Mutations in a nanobody against a Catenulispora DUF2218 protein

The target was a DUF2218 domain-containing protein from Catenulispora.

Target sequence: MPTAEGHVPTDRASRYLQQLCSHASRMRHVGIGIGHAAHRGPSVEATSDSTGRITRGSARCDLTASPTALVLHVTADDEEQLRALQEAVTRTLERAGRRDGLKVVWE

Starting nanobody: QVQLQESGGGLVQPGGSLRLSCAASGFISEILMMRWYRQAPGEEREFVAFILFRKNSTNYADSVKGRFTISRDNGKNTLYLQMNSLKPEDTAVYFCVAFLRVPSLSWGQGTQVTVSS

Predicted structure:
Amino acid sequence: MPTAEGHVPTDRASRYLQQLCSHASRMRHVGIGIGHAAHRGPSVEATSDSTGRITRGSARCDLTASPTALVLHVTADDEEQLRALQEAVTRTLERAGRRDGLKVVWE
Amino acid sequence: QVQLQESGGGLVQPGGSLRLSCAASGFISEILMMRWYRQAPGEEREFVAFILFRKNSTNYADSVKGRFTISRDNGKNTLYLQMNSLKPEDTAVYFCVAFLRVPSLSWGQGTQVTVSS
């Protein structure tokens, strides 16, 4: 099962966790409004100020906020779905954190 | 732990140049990334530039791109910010910060840059 681990160096990890989870939740609501539980954007199993989970198809991103980084752990059934979720999370975080110079560093 | 000490700030006329230094000491092999921020009075801090230590890859805020260059001295523990074509809006306290592979970060105390006639 393909996996990836990413780190986002920041002292604002909880803020960006919440922003990412809110963005993912809004994308799901757009899909729900039309097709209701159709093929849709991500879903969120959130959780606390410091933990969250975003699911998109077979791919899942587990989020952990620490005082110095947001930690991302992605799993999926195949490399294509893994890469797709990695890219989506990267774009969202780097856009939201542009003023902070946010950079996702994948291992 | 890593300690950071900034230097090189000062008063300069518009169009001038300054070179900021950030000397790092301590467990420097643990540094993943170093970043420059700036903050003007009454404003939120603003990202300026970062460098990833492993790849030496760099990035810049749009407001400084083409005018500022971040670099580090190979084999030495000093981060630089070369600031050219300075404008009054570049006036701020400039901070360096190091993000370590272990869950830790270190801030410098800041150095003042003032661009004024």

All structures and binding outcomes described here were predicted by computation, and none was measured.

The first mutant, R54K, left predicted binding essentially unchanged. Neither arginine nor lysine at this CDR2 position made a lasting contact with the target, and the swap preserved the positive charge. The starting nanobody remained the reference, the best design so far and the basis for the next mutant.

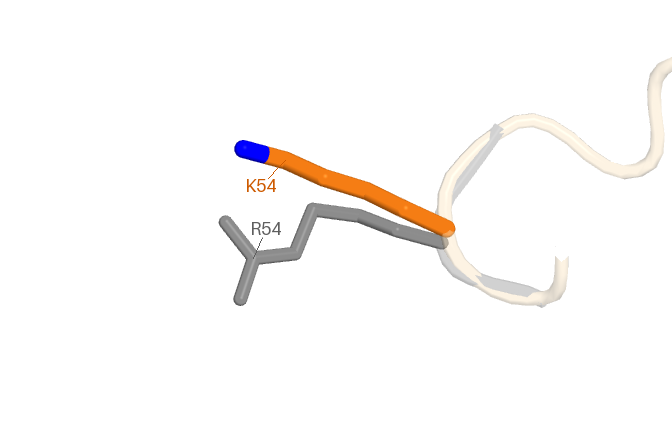
R54K is shown with the old side chain gray and the new one orange; target residues, blue in close-ups, are too distant to appear here. Dashes in these pictures mark polar contacts in a single prediction; the text follows the consensus of the predictions, so the two can differ.

R54K+S57E+F99Y came out ahead in the prediction. In CDR2, Lys54 again had no steady partner, but Glu57 formed a salt bridge with target Lys103 where serine had made no stable contact. In CDR3, Tyr99 lay against target Pro9 and Thr10, as phenylalanine had. The new charge pair is a plausible source of the gain, although its effect was not separated from that of the tyrosine. All three mutations were carried forward in the new reference.

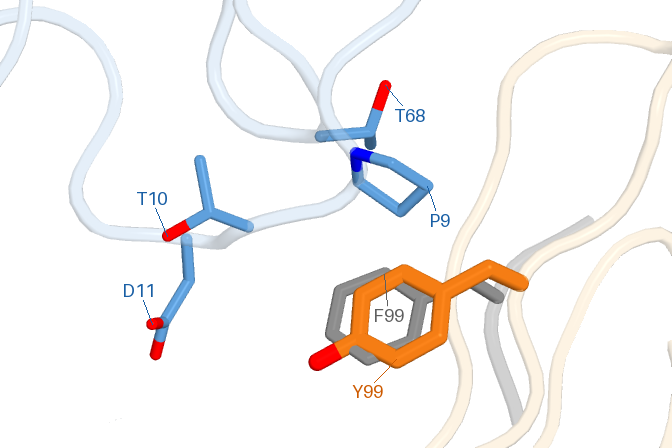
F99Y is shown with target Pro9, Thr10, Asp11 and Thr68.

R35Y+Y99K+P103I was far less likely to bind, by the model, and was dropped. Arg35 in CDR1 had hydrogen-bonded to the target backbone at Pro9 and Gly101, whereas tyrosine kept only the bond to Gly101. Lys99 bonded to the backbone of target Pro9 but lost Thr10, and Ile103 in CDR3 engaged target His7, Thr68 and Ala69. Binder Met33 and Leu52 also lost their respective contacts with target Pro9 and Lys103. The new contacts apparently could not offset these losses, though no single mutation can be blamed.

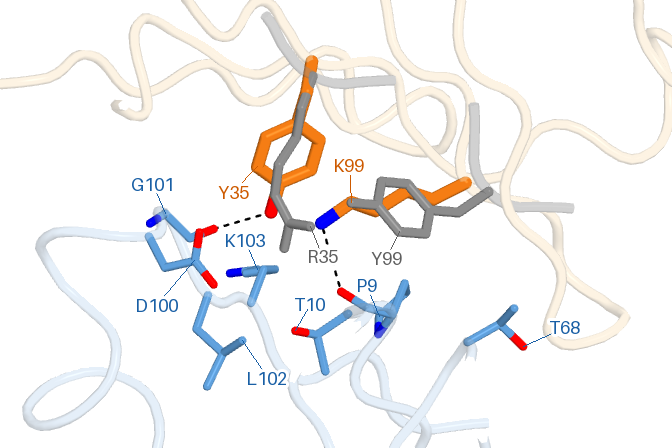
R35Y and Y99K are shown with target residues including Pro9, Thr10, Gly101 and Lys103.

With F50N+P103S+L105T, predicted binding was about the same, and the reference stayed. Phe50 in CDR2 had covered target Gly101 and Lys103; asparagine exchanged that packing for a hydrogen bond to the Gly101 backbone. In CDR3, Ser103 made a backbone hydrogen bond to target Thr68, while Thr105 kept leucine's contact with Thr68 but not with Asp11. These changes may each have been minor, or they may have cancelled out.

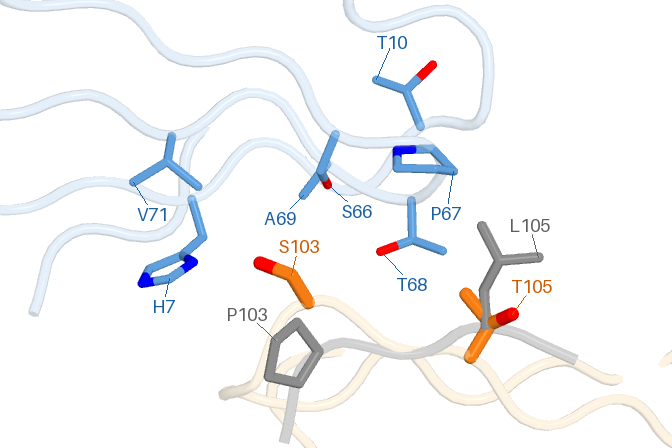
L105T and P103S are shown with target residues including His7, Thr10, Thr68 and Ala69.

M33E+Y99Q+P103T fell far behind in the prediction and was discarded. In the reference, Met33 of CDR1 rested against target Pro9 and Lys103, Tyr99 met target Pro9 and Thr10, and Pro103 grazed target Thr68. The mutant could not be placed reliably, so its contacts are unknown. One reading is that polar glutamate and glutamine were poor replacements for the side chains surrounding the nonpolar ring of target Pro9.

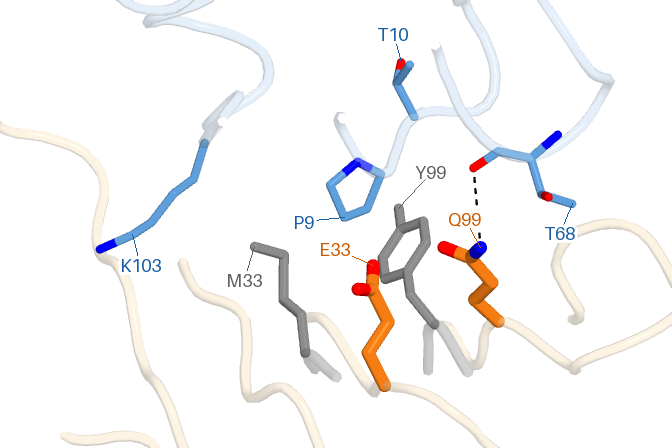
Y99Q and M33E are shown with target Pro9, Thr10, Thr68 and Lys103.

S104H made no real difference to predicted binding. Serine and histidine at this CDR3 position both only brushed target Thr68, so the larger side chain found little to engage. A salt bridge appeared between framework Arg45 and target Asp100 without evident benefit, and the mutation was not kept.

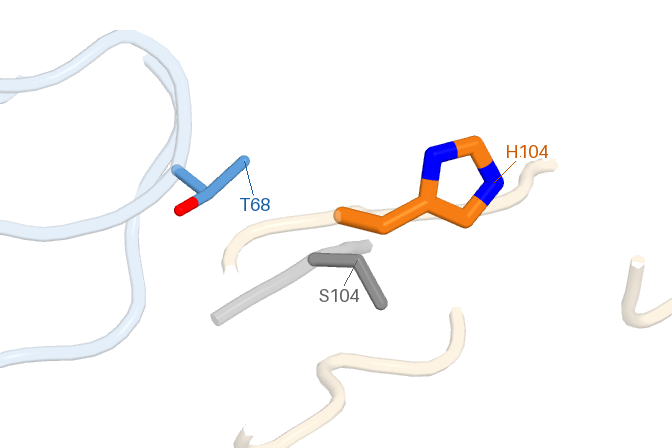
S104H is shown beside target Thr68.

M33F sharply reduced predicted binding. Phenylalanine retained methionine's contact with target Pro9 but not with Lys103. Nearby, binder Leu52 shifted from target Lys103 to Val105, and binder Phe50 lost target Gly101. The rigid ring probably fitted poorly in a space that suited an aliphatic chain, disturbing the neighbouring CDR2 packing. Met33 was retained.

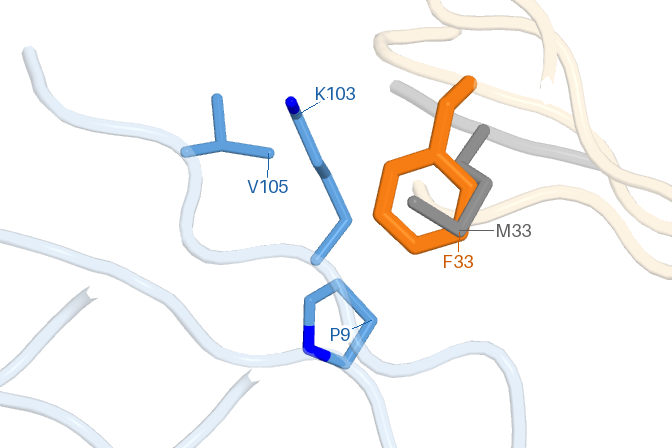
M33F is shown with target Pro9, Lys103 and Val105.

By the model, Y99L was much less likely to bind. Tyrosine had lain against target Pro9 and Thr10, and with leucine no dependable arrangement of the complex emerged. Aromatic rings often stack well on proline, and both phenylalanine and tyrosine had made this contact, which suggests that the position needed a flat ring and that hydrophobicity alone was insufficient. The reference kept Tyr99.

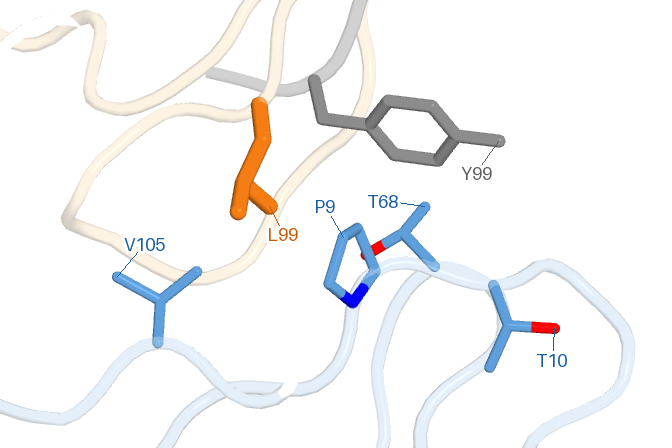
Y99L is shown with target Pro9, Thr10, Thr68 and Val105.

L105Y came out behind the reference in the prediction and was set aside. Leucine at this CDR3 position touched target Asp11 and Thr68, whereas tyrosine touched only Thr68. The ring added bulk without finding another partner and may have been awkward to accommodate beside these target loops.

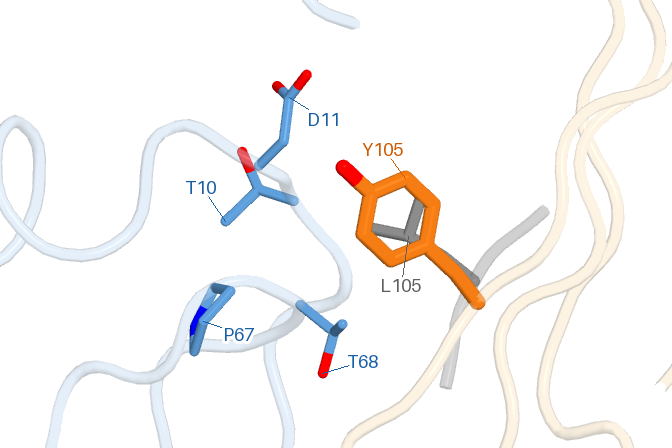
L105Y is shown with target Thr10, Asp11, Pro67 and Thr68.

M33I+L52V+E57D drew level with the reference in the prediction and was not adopted. Ile33 preserved the contacts with target Pro9 and Lys103, and Val52 still reached that lysine. The shorter Asp57 lost the salt bridge and only skimmed it. Meanwhile, binder Leu32 met target His7, and binder Ser104 made a backbone hydrogen bond to target Thr68. The salt bridge thus seemed dispensable in this combination, although the added contacts may have compensated for it.

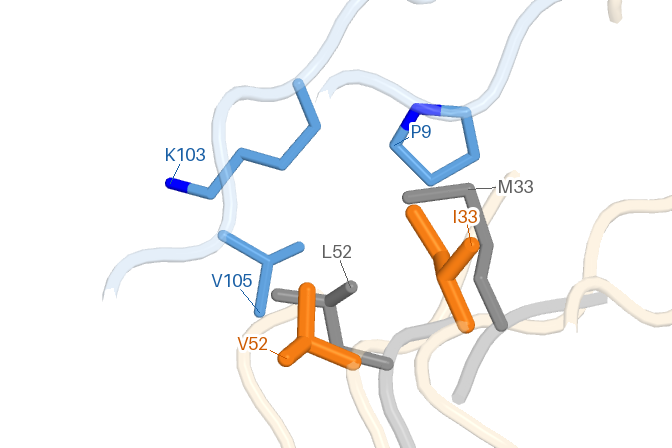
M33I and L52V are shown with target Pro9, Lys103 and Val105.

L105A improved predicted binding. Alanine stayed against target Thr68 and gave up leucine's contact with Asp11. Elsewhere, Leu32 in CDR1 settled against target His7 and Val105, and framework Glu44 formed a salt bridge with target Arg12. Binder Arg45 no longer sat near the like charge of that arginine, while binder Tyr37 lost its hydrogen bond to the backbone of target Asp100. The small side chain may have let the nanobody seat itself with better packing and charge pairing. This mutant became the reference.

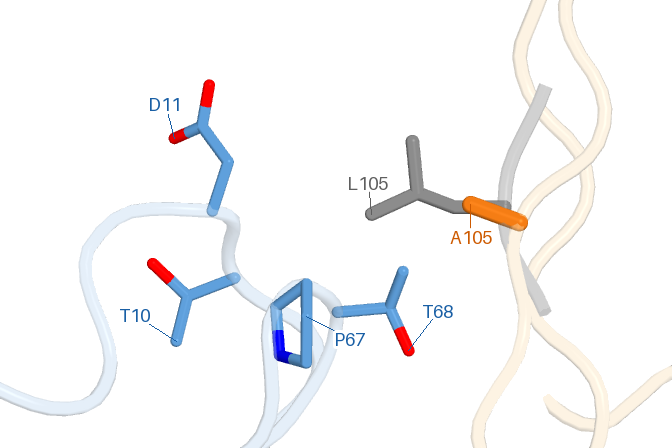
L105A is shown with target Thr10, Asp11, Pro67 and Thr68.

A105K was less likely to bind than the new reference, by the model. Lysine kept the contact with target Thr68 and added a salt bridge to target Asp11. That pair apparently did not repay the cost of fitting in a long, flexible, charged chain. Together with the leucine and tyrosine results, this pointed to a preference for small size, and Ala105 stayed.

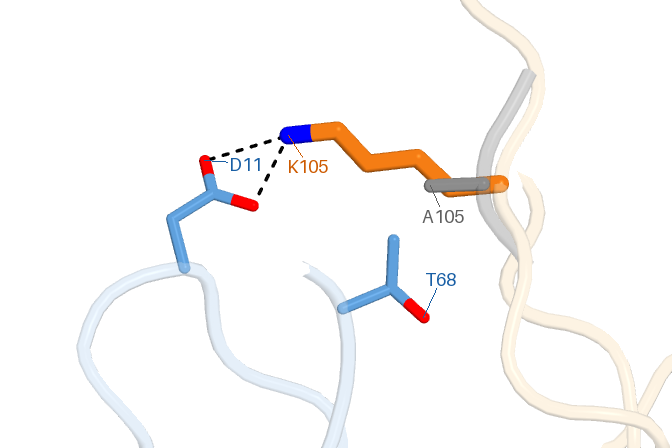
A105K is shown with target Asp11 and Thr68.

For M33V+L52F+E57G, predicted binding was greatly reduced. Every mutated position lost touch with target Lys103: Val33 held only target Pro9, Phe52 held only target Val105, and Gly57 had no side chain to form the salt bridge. Binder Asn59 picked up a contact with the lysine, but binder Leu32 and Phe50 came away from target Val105 and Gly101, respectively. Dismantling the group around target Lys103 is a likely explanation, though the share of each mutation is unknown. None was kept.

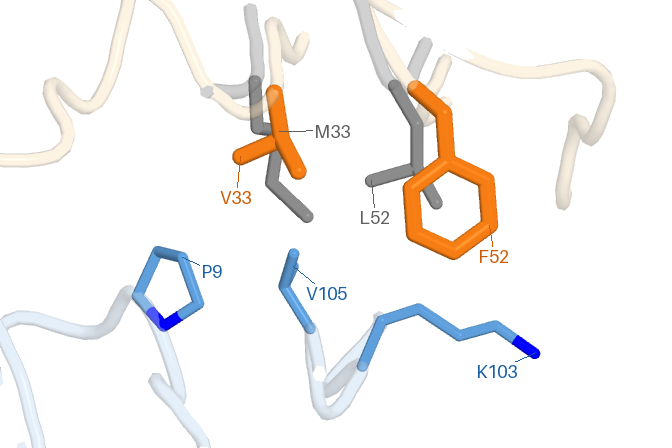
M33V and L52F are shown with target Pro9, Lys103 and Val105.

The prediction put R35D+E57W+A105Q far behind, leaving the reference in place. No trustworthy complex was obtained, so only the former contacts offer clues. Aspartate is much shorter than Arg35 and cannot donate its side-chain hydrogen bonds to the target backbone at Pro9 and Gly101. Tryptophan removed the charge that had paired with target Lys103, and glutamine restored bulk beside target Thr68. Any of these could have contributed.

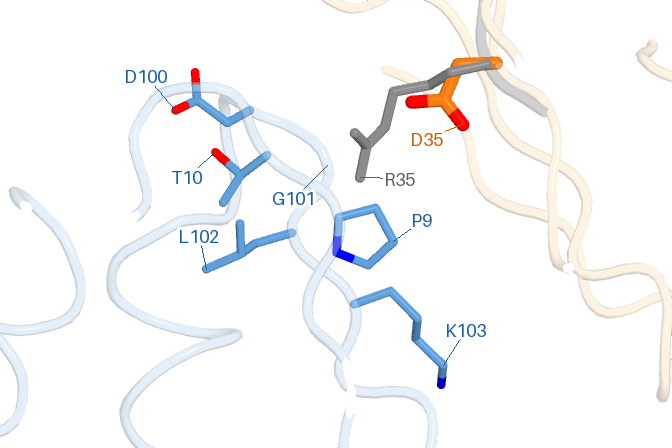
R35D, with the mutant laid onto the reference's pose, is shown with target residues including Pro9, Asp100, Gly101 and Lys103.

M33I on its own left predicted binding about where it was. Like methionine, isoleucine touched both target Pro9 and Lys103, supporting the idea that an aliphatic chain of this size suited the position. Binder Tyr99 gained contact with target Thr10 and a hydrogen bond to Asp11, while binder Leu32 lost target Val105. The reference kept methionine.

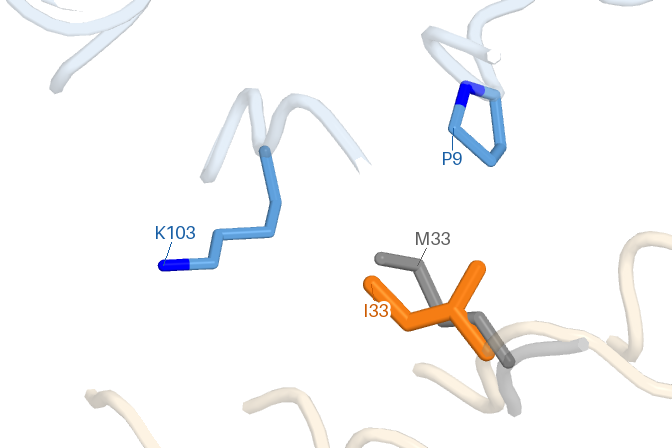
M33I is shown with target Pro9 and Lys103.

K55T was about as likely to bind as the reference, by the model, and was not carried forward. Neither residue at this CDR2 position engaged the target steadily, which fits the indifference to losing a charge. The contact between binder Leu32 and target Val105 again disappeared without apparent cost.

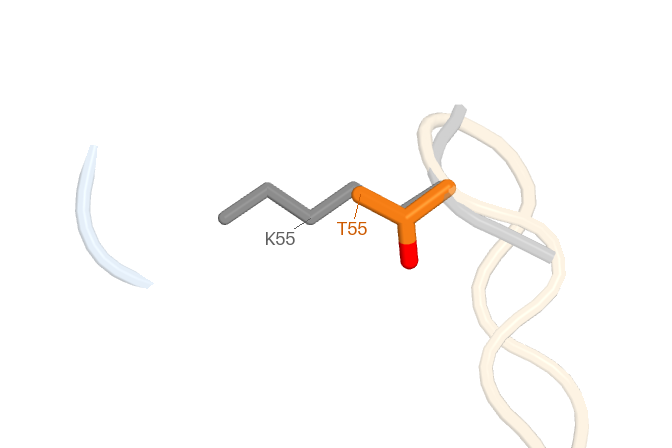
K55T is shown with no target residue near enough to be drawn.

L32V reduced predicted binding and was not kept. Leucine in CDR1 had spanned target His7 and Val105, both on strands, whereas valine, one carbon shorter, only just reached His7. Since other mutants had lost the Val105 contact harmlessly, the weaker packing against target His7 may have mattered more.

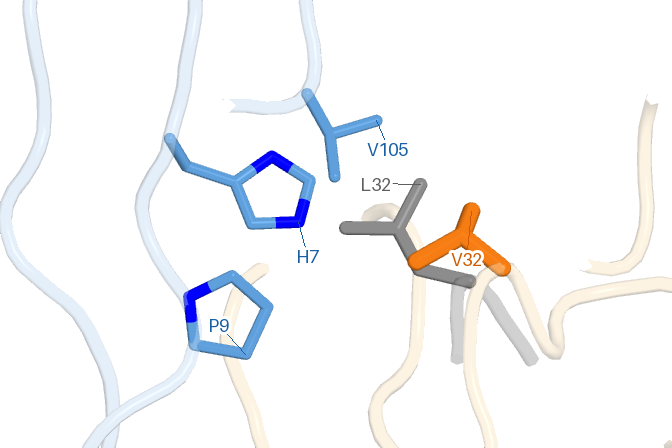
L32V is shown with target His7, Pro9 and Val105.

The best design overall was R54K+S57E+F99Y+L105A. It came out far ahead of the starting nanobody in the prediction, and its interface was modelled with confidence.

Final nanobody: QVQLQESGGGLVQPGGSLRLSCAASGFISEILMMRWYRQAPGEEREFVAFILFKKNETNYADSVKGRFTISRDNGKNTLYLQMNSLKPEDTAVYFCVAYLRVPSASWGQGTQVTVSS

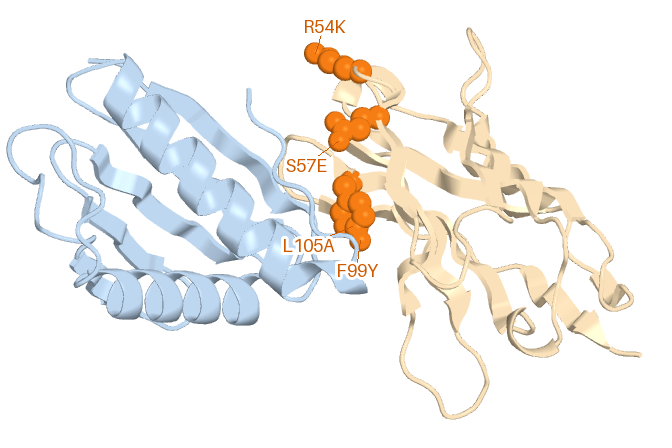
The whole final complex is shown with the target pale blue, the binder pale orange and the side chains that differ from the start as orange spheres.

Taken together, the predictions favored a binder that gripped the target at Pro9 and along the loop from Gly101 to Lys103. On the binder, that meant an aromatic ring at position 99, methionine or isoleucine at 33, and arginine at 35 to bond with the target backbone, although that arginine was never replaced alone. Binder Phe50, Leu52 and Glu57 completed the surroundings of target Lys103, with asparagine, valine and aspartate, respectively, tolerated in combinations. The predictions also favored leucine's reach at binder position 32 and a small residue, best of all alanine, at 105. Binder Glu44, Arg45, Asp62 and Arg101 formed salt bridges with target Arg12, Asp11, Arg98 and Glu107, respectively, but their importance was untested.

The substitutions tried at binder positions 54, 55 and 104 made little predicted difference. The changes to avoid, by the model, were an aromatic ring at 33, loss of the ring at 99, a shorter chain at 32, a large residue at 105, and combinations that replaced Arg35 or stripped the contacts around target Lys103.